# Editing a minibinder against a PadR family regulator

The surface this binder covers has three parts: a helical face bearing a tyrosine and an arginine, strands that display a tryptophan, and the loop between those strands. It belongs to a PadR family DNA-binding transcriptional regulator from Sulfobacillus. All structures and outcomes here are computed predictions, and experiments might show something different.

Target sequence: MKKEGLLMPNAMEPGRRYQTGKHLEAFILLFIYQQPMHGGAILKRLQDELPPVWIIDSGGVYRLLRDLENQGAVSSSWITEDQGAPKRFYRITDEGIERLKQWAAELRVRRNSMDLFLTWWEEANKSEE

Starting binder, 63 residues: SAEEILEQIEAIAKQMENNPEMKNKYSDAAMQISHEGDEKGLSKETTLKRMLIAAKIYAKLAQ

Predicted complex (target, then binder):
Amino acid sequence: MKKEGLLMPNAMEPGRRYQTGKHLEAFILLFIYQQPMHGGAILKRLQDELPPVWIIDSGGVYRLLRDLENQGAVSSSWITEDQGAPKRFYRITDEGIERLKQWAAELRVRRNSMDLFLTWWEEANKSEE
Amino acid sequence: SAEEILEQIEAIAKQMENNPEMKNKYSDAAMQISHEGDEKGLSKETTLKRMLIAAKIYAKLAQ
């Protein structure tokens, strides 16, 4: 009873928090690939454009950005020219582009696997004609 | 000035280059301080001074 509701939640439950896991990194890289962006803009775009059931935490996003830079996938600098707080601006590197290509390949495989599962699920429930 | 404070911050942060744990902790703190400064409408200088304090703390811990 206590643990069943916490593990691998059903995606069909409205309002349920979903961890984006490691492929949040893929979206971050994709956004920076499309154009250089500061960290706050990346966070806002993730929150505005990804499915609302996904909880996008600022600390998690900033840690992912830091890890990506440590791995050489992005580079950054502080910018103080505009009004407001200093902003950290990110640009993708050649290594980051290669990482993004690997993500696209991995996500395609993952999508096909999920399609296979759903096909077998639907076949198992043929009585729903 | 904002530029002078940022130069001080960057010089202090460079002292942590050989301590990845403290460098990462400072980086995370600096991003949160920037984020909070924007949310609360703090001045650029106030936000930079908070980042400077954090840099000094983590650099001392890195020694």

The binder's helix 2 supplies most of the interface. Its N24 and D28 meet target R66, M31 lies against target Y62, W78 and R88, and D38 pairs with target K87. Helix 3 covers the target loop from T80 to P86, and all three helices touch W78.

Each design is compared with the reference, meaning the best design so far, beginning with the starting binder.

## 1. What do D28K and M31W do together?

Prediction: The design ranks far worse and has no reliable bound structure. In the reference, binder D28 forms a salt bridge with target R66, while M31 fits against target Y62, W78 and R88. Lysine may repel the arginine and tryptophan may crowd its neighbours, but the effects cannot be separated.

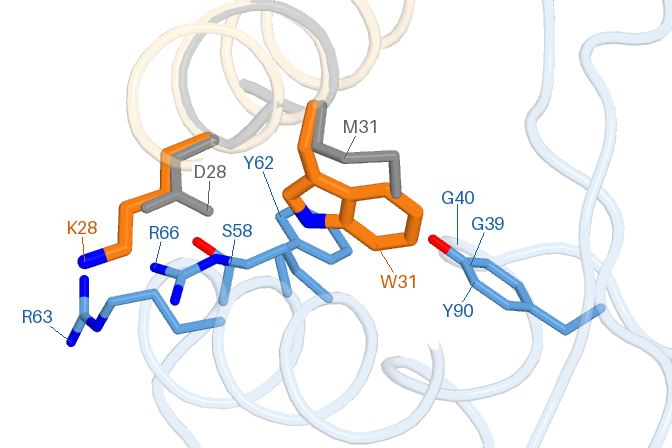
D28K and M31W laid onto the reference pose near target Y62 and R66, with old side chains gray, new ones orange and target residues blue. Throughout, dashed lines are the polar contacts of just the one model drawn; the text goes by what most predictions agree on, which may be fewer bonds.

## 2. How does L6M fare on helix 1?

Prediction: The edit is tolerated, with little change in rank, and is not kept. Binder L6 rests on target W78, and methionine holds that contact while also reaching T80. Binder S27 gains a hydrogen bond to target R88. Either hydrophobic side chain seems adequate here.

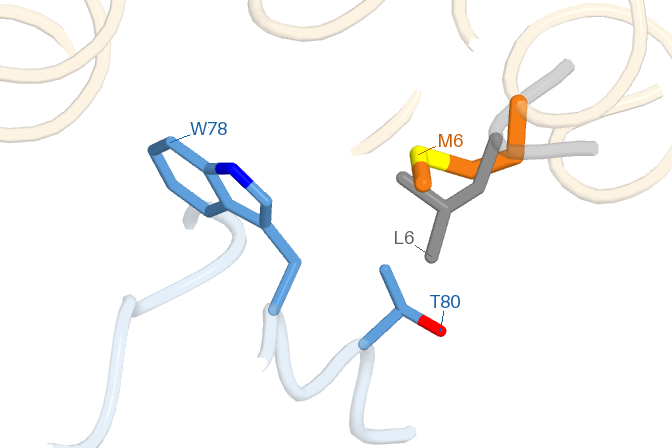
L6M beside target W78 and T80.

## 3. What happens with N24E and M31E?

Prediction: The pair scores below the reference. Binder N24 normally lies against target R66 and hydrogen bonds to N70, and the variant's contacts are too uncertain to describe. One plausible cost is putting a charge where binder M31 meets the target's aromatic rings, since glutamate resists giving up its surrounding water.

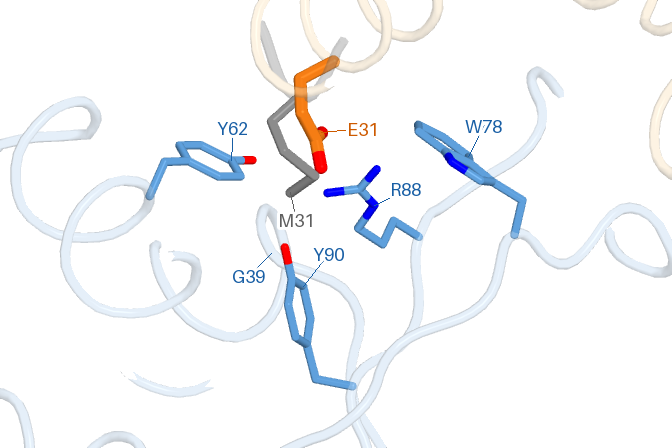
M31E among target Y62, W78 and R88.

## 4. What is the effect of A30E with M51I?

Prediction: This is a large predicted loss. Binder A30 on helix 2 and M51 on helix 3 both contact target W78 in the reference, and the variant cannot be placed with confidence. Glutamate adds bulk and charge, while isoleucine branches close to the backbone. Either could spoil the fit around the ring.

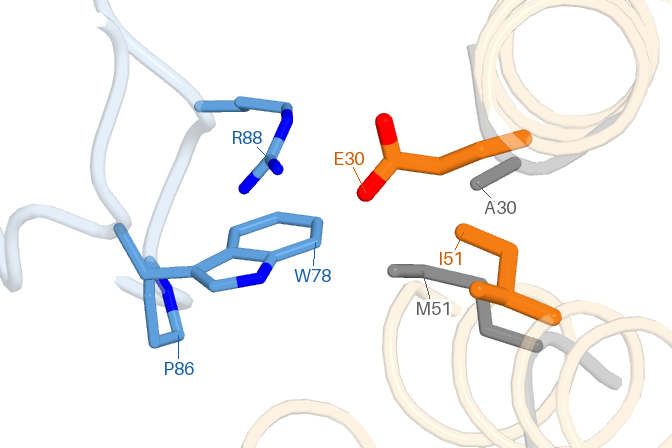
A30E and M51I near target W78, P86 and R88.

## 5. Where do E3K and D38S leave the design?

Prediction: It ranks better and becomes the reference. At the end of helix 2, the salt bridge from binder D38 to target K87 gives way to a serine hydrogen bond. Binder position 3, on helix 1, has no consistent target contact before or after. Both edits make the binder more positive, but the contacts do not show which matters.

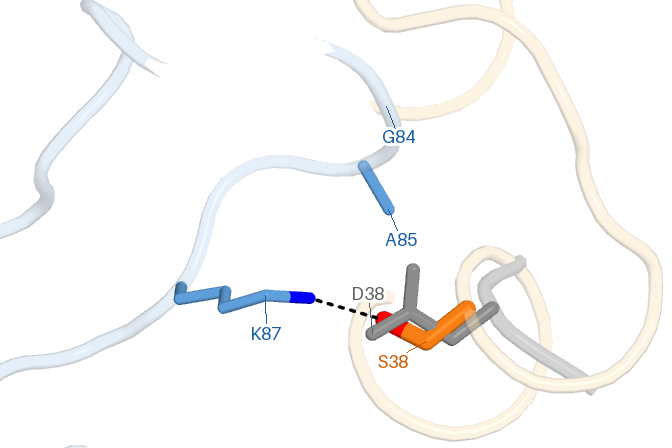
D38S near target G84, A85 and K87.

## 6. What does M51V do on its own?

Prediction: It is predicted to be very damaging, and no dependable bound structure emerges. Binder M51 extends from helix 3 to target W78. Valine is also hydrophobic, but it is shorter and branched, which suggests that this position depends on methionine's reach and shape.

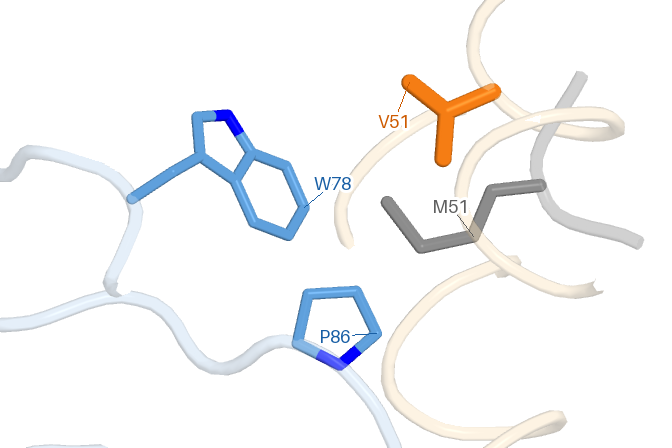
M51V beside target W78 and P86.

## 7. How do Q32E and M51L compare with the reference?

Prediction: They score far below it. Binder Q32, which now hydrogen bonds to target S58, becomes a glutamate that only grazes S58, G59 and Y62. Binder L51 touches target W78 and P86, but M31 loses its contact with W78. Leucine may disturb the packing around that ring, though the missing hydrogen bond could also contribute.

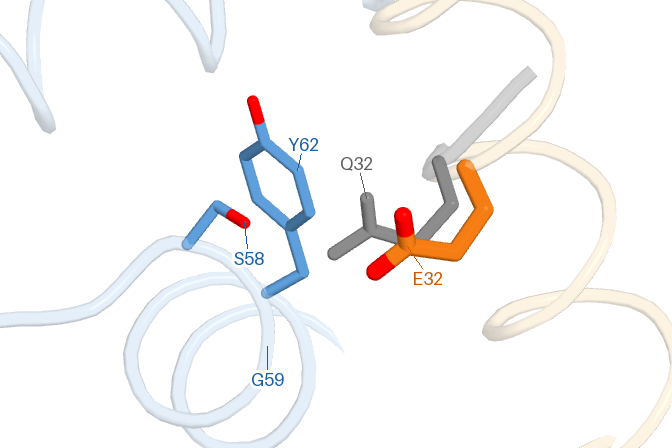
Q32E near target S58, G59 and Y62.

## 8. What if M51L is paired with E10Q?

Prediction: The design ranks far worse, and its placement on the target is uncertain. Binder E10, on helix 1, has no lasting target contact in the reference, whereas M51 meets target W78. M51L is the likelier cause because this design shares it with design 7, although neither isolates it.

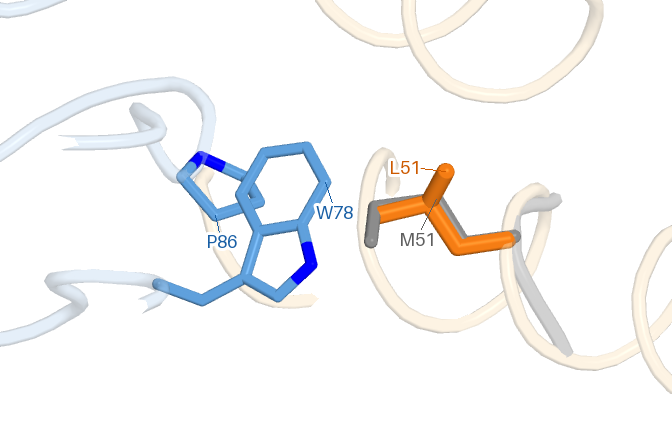
M51L laid onto the reference pose beside target W78 and P86.

## 9. What comes of I5L and K44A?

Prediction: The pair is predicted to be advantageous, and both edits carry forward. Binder K44, on helix 3, lies against target T80 and hydrogen bonds to the backbone of T80 and D82. Alanine gives this up and just brushes target G84, A85 and P86. Binder position 5, on helix 1, makes no steady contact either way. The lysine's bonds appear dispensable, perhaps because pinning down a flexible side chain has a cost, but either edit could supply the gain.

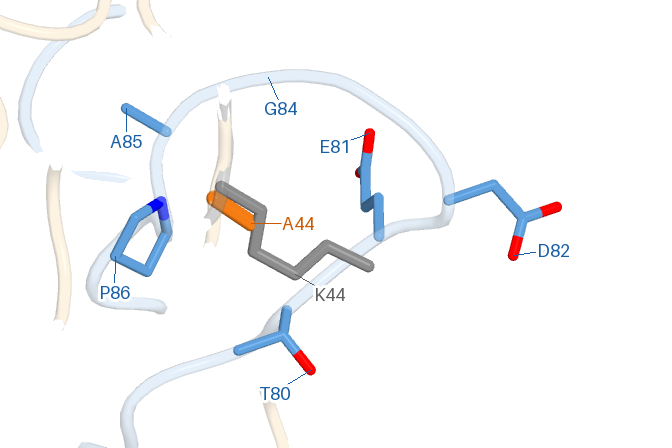
K44A along the target loop, including T80, D82, G84 and P86.

## 10. Does I9V change anything?

Prediction: It scores above the reference and replaces it. The edit removes a methyl group from helix 1, at a position where neither residue holds a contact with the target. An adjustment in the binder's own packing is possible, but the interface contacts do not explain the result.

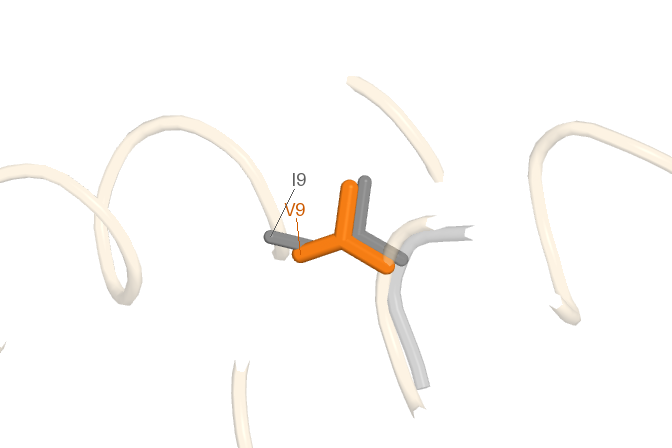
I9V, with no target residue close enough to be drawn.

## 11. How does helix 2 respond to N24F and A30V?

Prediction: The edits are predicted to be very harmful, leaving no trustworthy pose. Phenylalanine's side chain cannot replace the hydrogen bond from binder N24 to target N70, and valine adds bulk where binder A30 meets target W78. Lost polarity, crowding or both may be responsible.

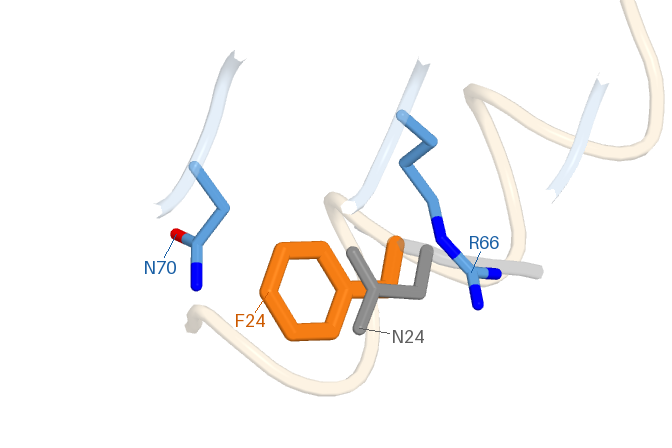
N24F beside target R66 and N70.

## 12. What follows from M16F and S38E?

Prediction: The pair is predicted to be harmless, ranking about level, and the reference stays. Binder E38 makes a salt bridge to target K87 in place of serine's hydrogen bond, while position 16 on helix 1 still has no regular target contact. Binder S27 also bonds to target R88, and binder Q32 settles against target Y62. The extra contacts bring no net advantage.

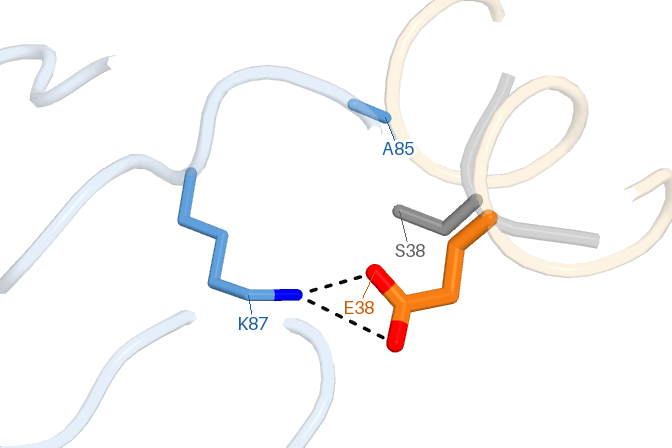
S38E near target A85 and K87.

## 13. What do A30M and M31W do side by side?

Prediction: They give a large predicted loss. Binder A30 sits against target W78, but methionine hardly touches it. Binder W31 contacts target S58 and Y62, giving up M31's contacts with W78 and R88. Binder H35 also loses its hydrogen bond and packing with target Y62. The larger pair seems unable to fit the centre of the interface.

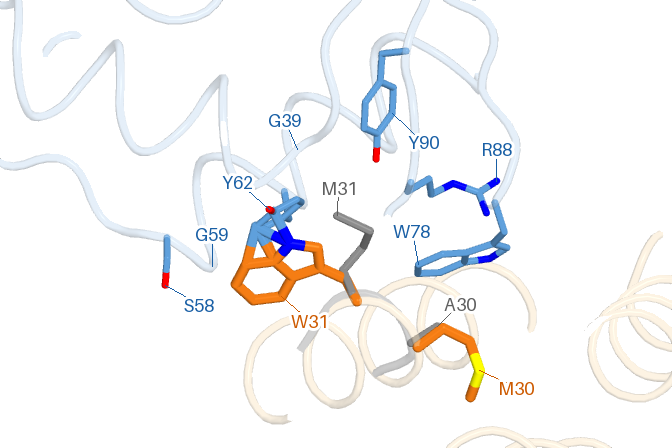
A30M and M31W among target S58, Y62, W78 and R88.

## 14. How do M31N and H35Y rank?

Prediction: They rank worse than the reference. Binder N31 still touches target Y62 and, like S27, gains a hydrogen bond to target R88, but it lacks methionine's contact with W78. One turn along helix 2, Y35 keeps histidine's packing on target S58 and Y62 and adds L43, yet loses the hydrogen bond to Y62. The new contacts apparently do not repay those lost.

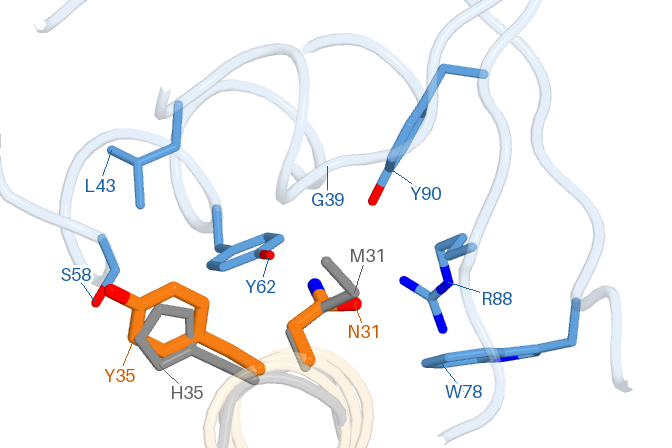
M31N and H35Y near target L43, S58, Y62, W78 and R88.

## 15. What is the result of D28G with H35F?

Prediction: The design scores far below the reference and has no clear binding pose. Glycine removes binder D28's salt bridge with target R66 and tends to destabilize helices. Phenylalanine keeps a ring at binder position 35 but cannot make histidine's hydrogen bond to target Y62. Each edit could contribute.

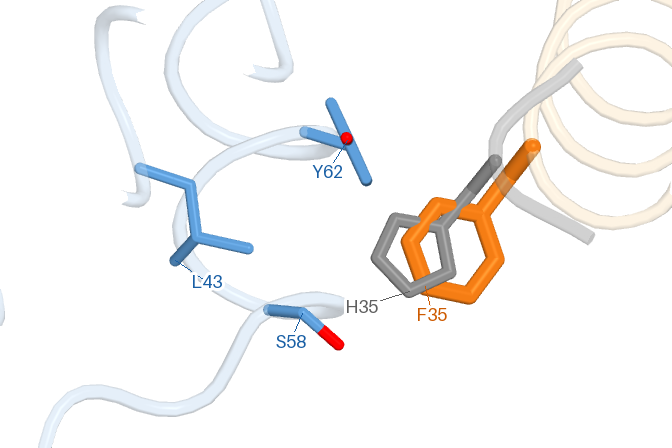
H35F beside target L43, S58 and Y62.

## 16. What about M16A and N18G?

Prediction: This is a predicted gain, and the design becomes the reference. Neither binder position 16 on helix 1 nor position 18 in the following loop steadily contacts the target, before or after. Alanine favors helices and glycine suits many turns, so the binder's fold may benefit. Binder S27 gains a hydrogen bond to target R88, but that bond also appears in designs that do not improve.

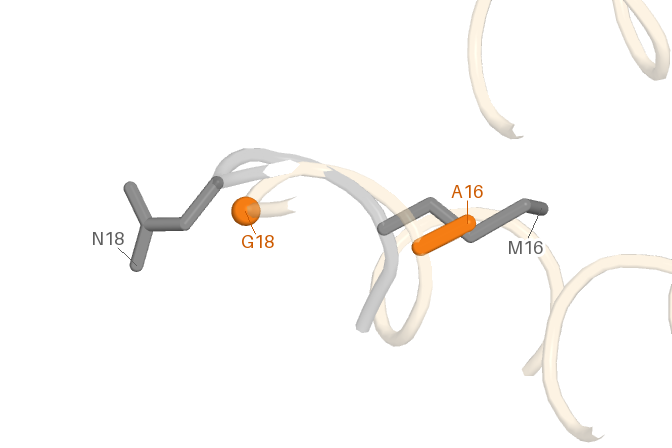
M16A and N18G, with no target residue near enough to be shown.

## 17. How do K3E and S38E work out together?

Prediction: They are predicted to be harmful. Binder position 3 only skims target T80 with either charge, and E38 again trades a hydrogen bond to target K87 for a salt bridge. Since S38E is tolerated in design 12 and E3K is part of the gain in design 5, lysine may be preferable at position 3. No design tests that alone.

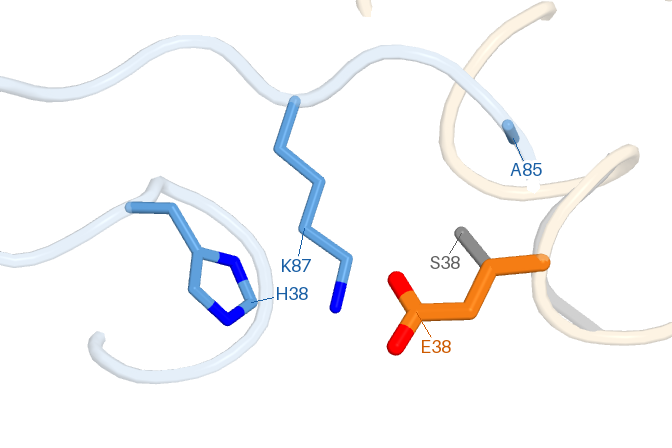
Binder edit S38E near the target's H38, A85 and K87.

## 18. What does T47F do beside the target loop?

Prediction: It ranks far worse. Binder T47, on helix 3, rests on target A85 and P86, and phenylalanine extends this to G84. Binder L42 and A44 gain backbone hydrogen bonds to target G84 and D82 respectively, and binder M51 reaches target P86, but binder S38 loses its bond to target K87. The ring may force a less favorable arrangement against the loop, despite the added contacts.

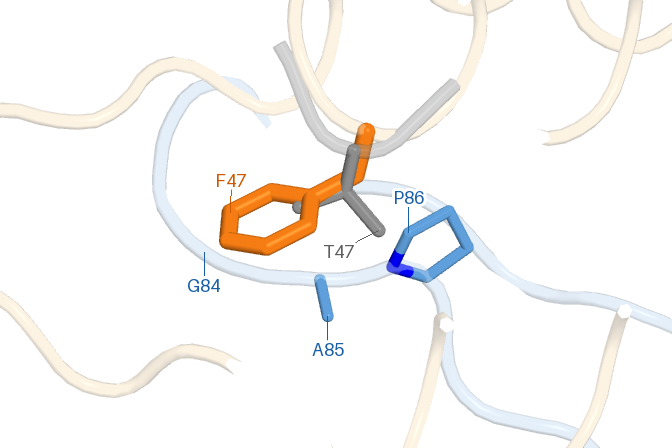
T47F against target G84, A85 and P86.

## 19. How does S34W fare on helix 2?

Prediction: The edit is predicted to be severely damaging, and the binder cannot be reliably positioned. Binder S34 tucks against target W78 and hydrogen bonds to the backbone of P86. Tryptophan removes the hydroxyl and is probably too large for this space.

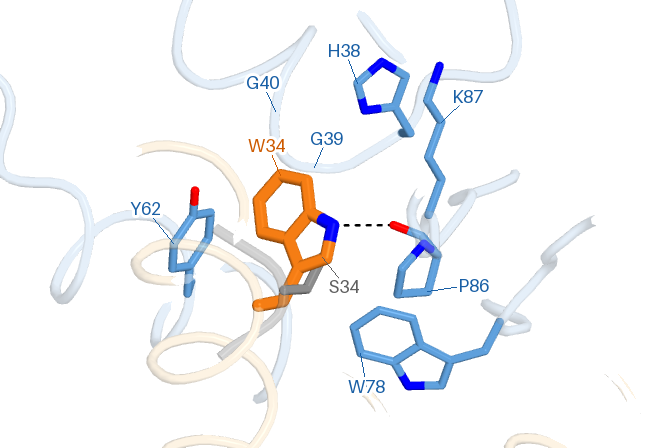
S34W among target Y62, W78, P86 and K87.

## What this target wants from a binder

The best design overall is design 16, which ranks far better than the start and has a confidently predicted interface. It carries E3K, I5L, I9V, M16A, N18G, D38S and K44A.

Final sequence: SAKELLEQVEAIAKQAEGNPEMKNKYSDAAMQISHEGSEKGLSAETTLKRMLIAAKIYAKLAQ

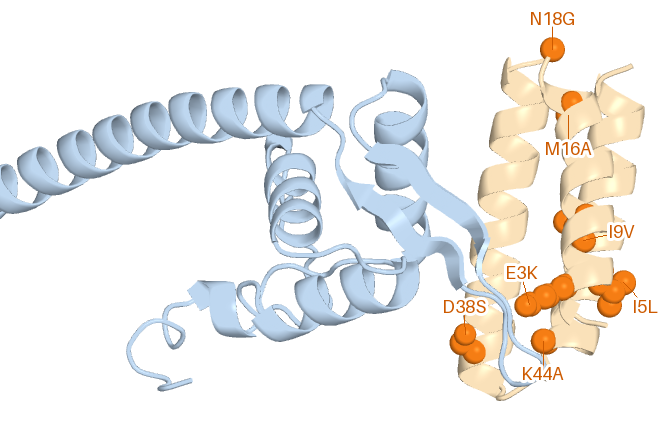
The whole final complex, with the target pale blue, the binder pale orange and side chains that differ from the start as orange spheres.

The predictions favor a close fit around target W78. That means flexible, hydrophobic methionines at binder positions 31 and 51, small residues at A30 and S34, and leucine or methionine at position 6. Single edits give the clearest evidence for M51 and S34, while the case for A30 and M31 rests on paired edits.

On the target's helical face, the favored designs keep their polar partners: binder N24 with target N70, D28 with target R66, Q32 with target S58, and H35 with target Y62. Along the target loop, they keep binder T47 and L48 against P86, and A44 in the final model makes a backbone hydrogen bond to target G84. Serine at binder position 38 is enough to engage target K87.

The predictions argue against large rings at binder positions 31, 34 and 47, branched replacements for M51, and new charges beside target W78. Extra contacts alone are a poor guide. The predicted gains come from designs that edit the rim of the interface or positions away from it, and that leave the residues around target W78 and Y62 intact.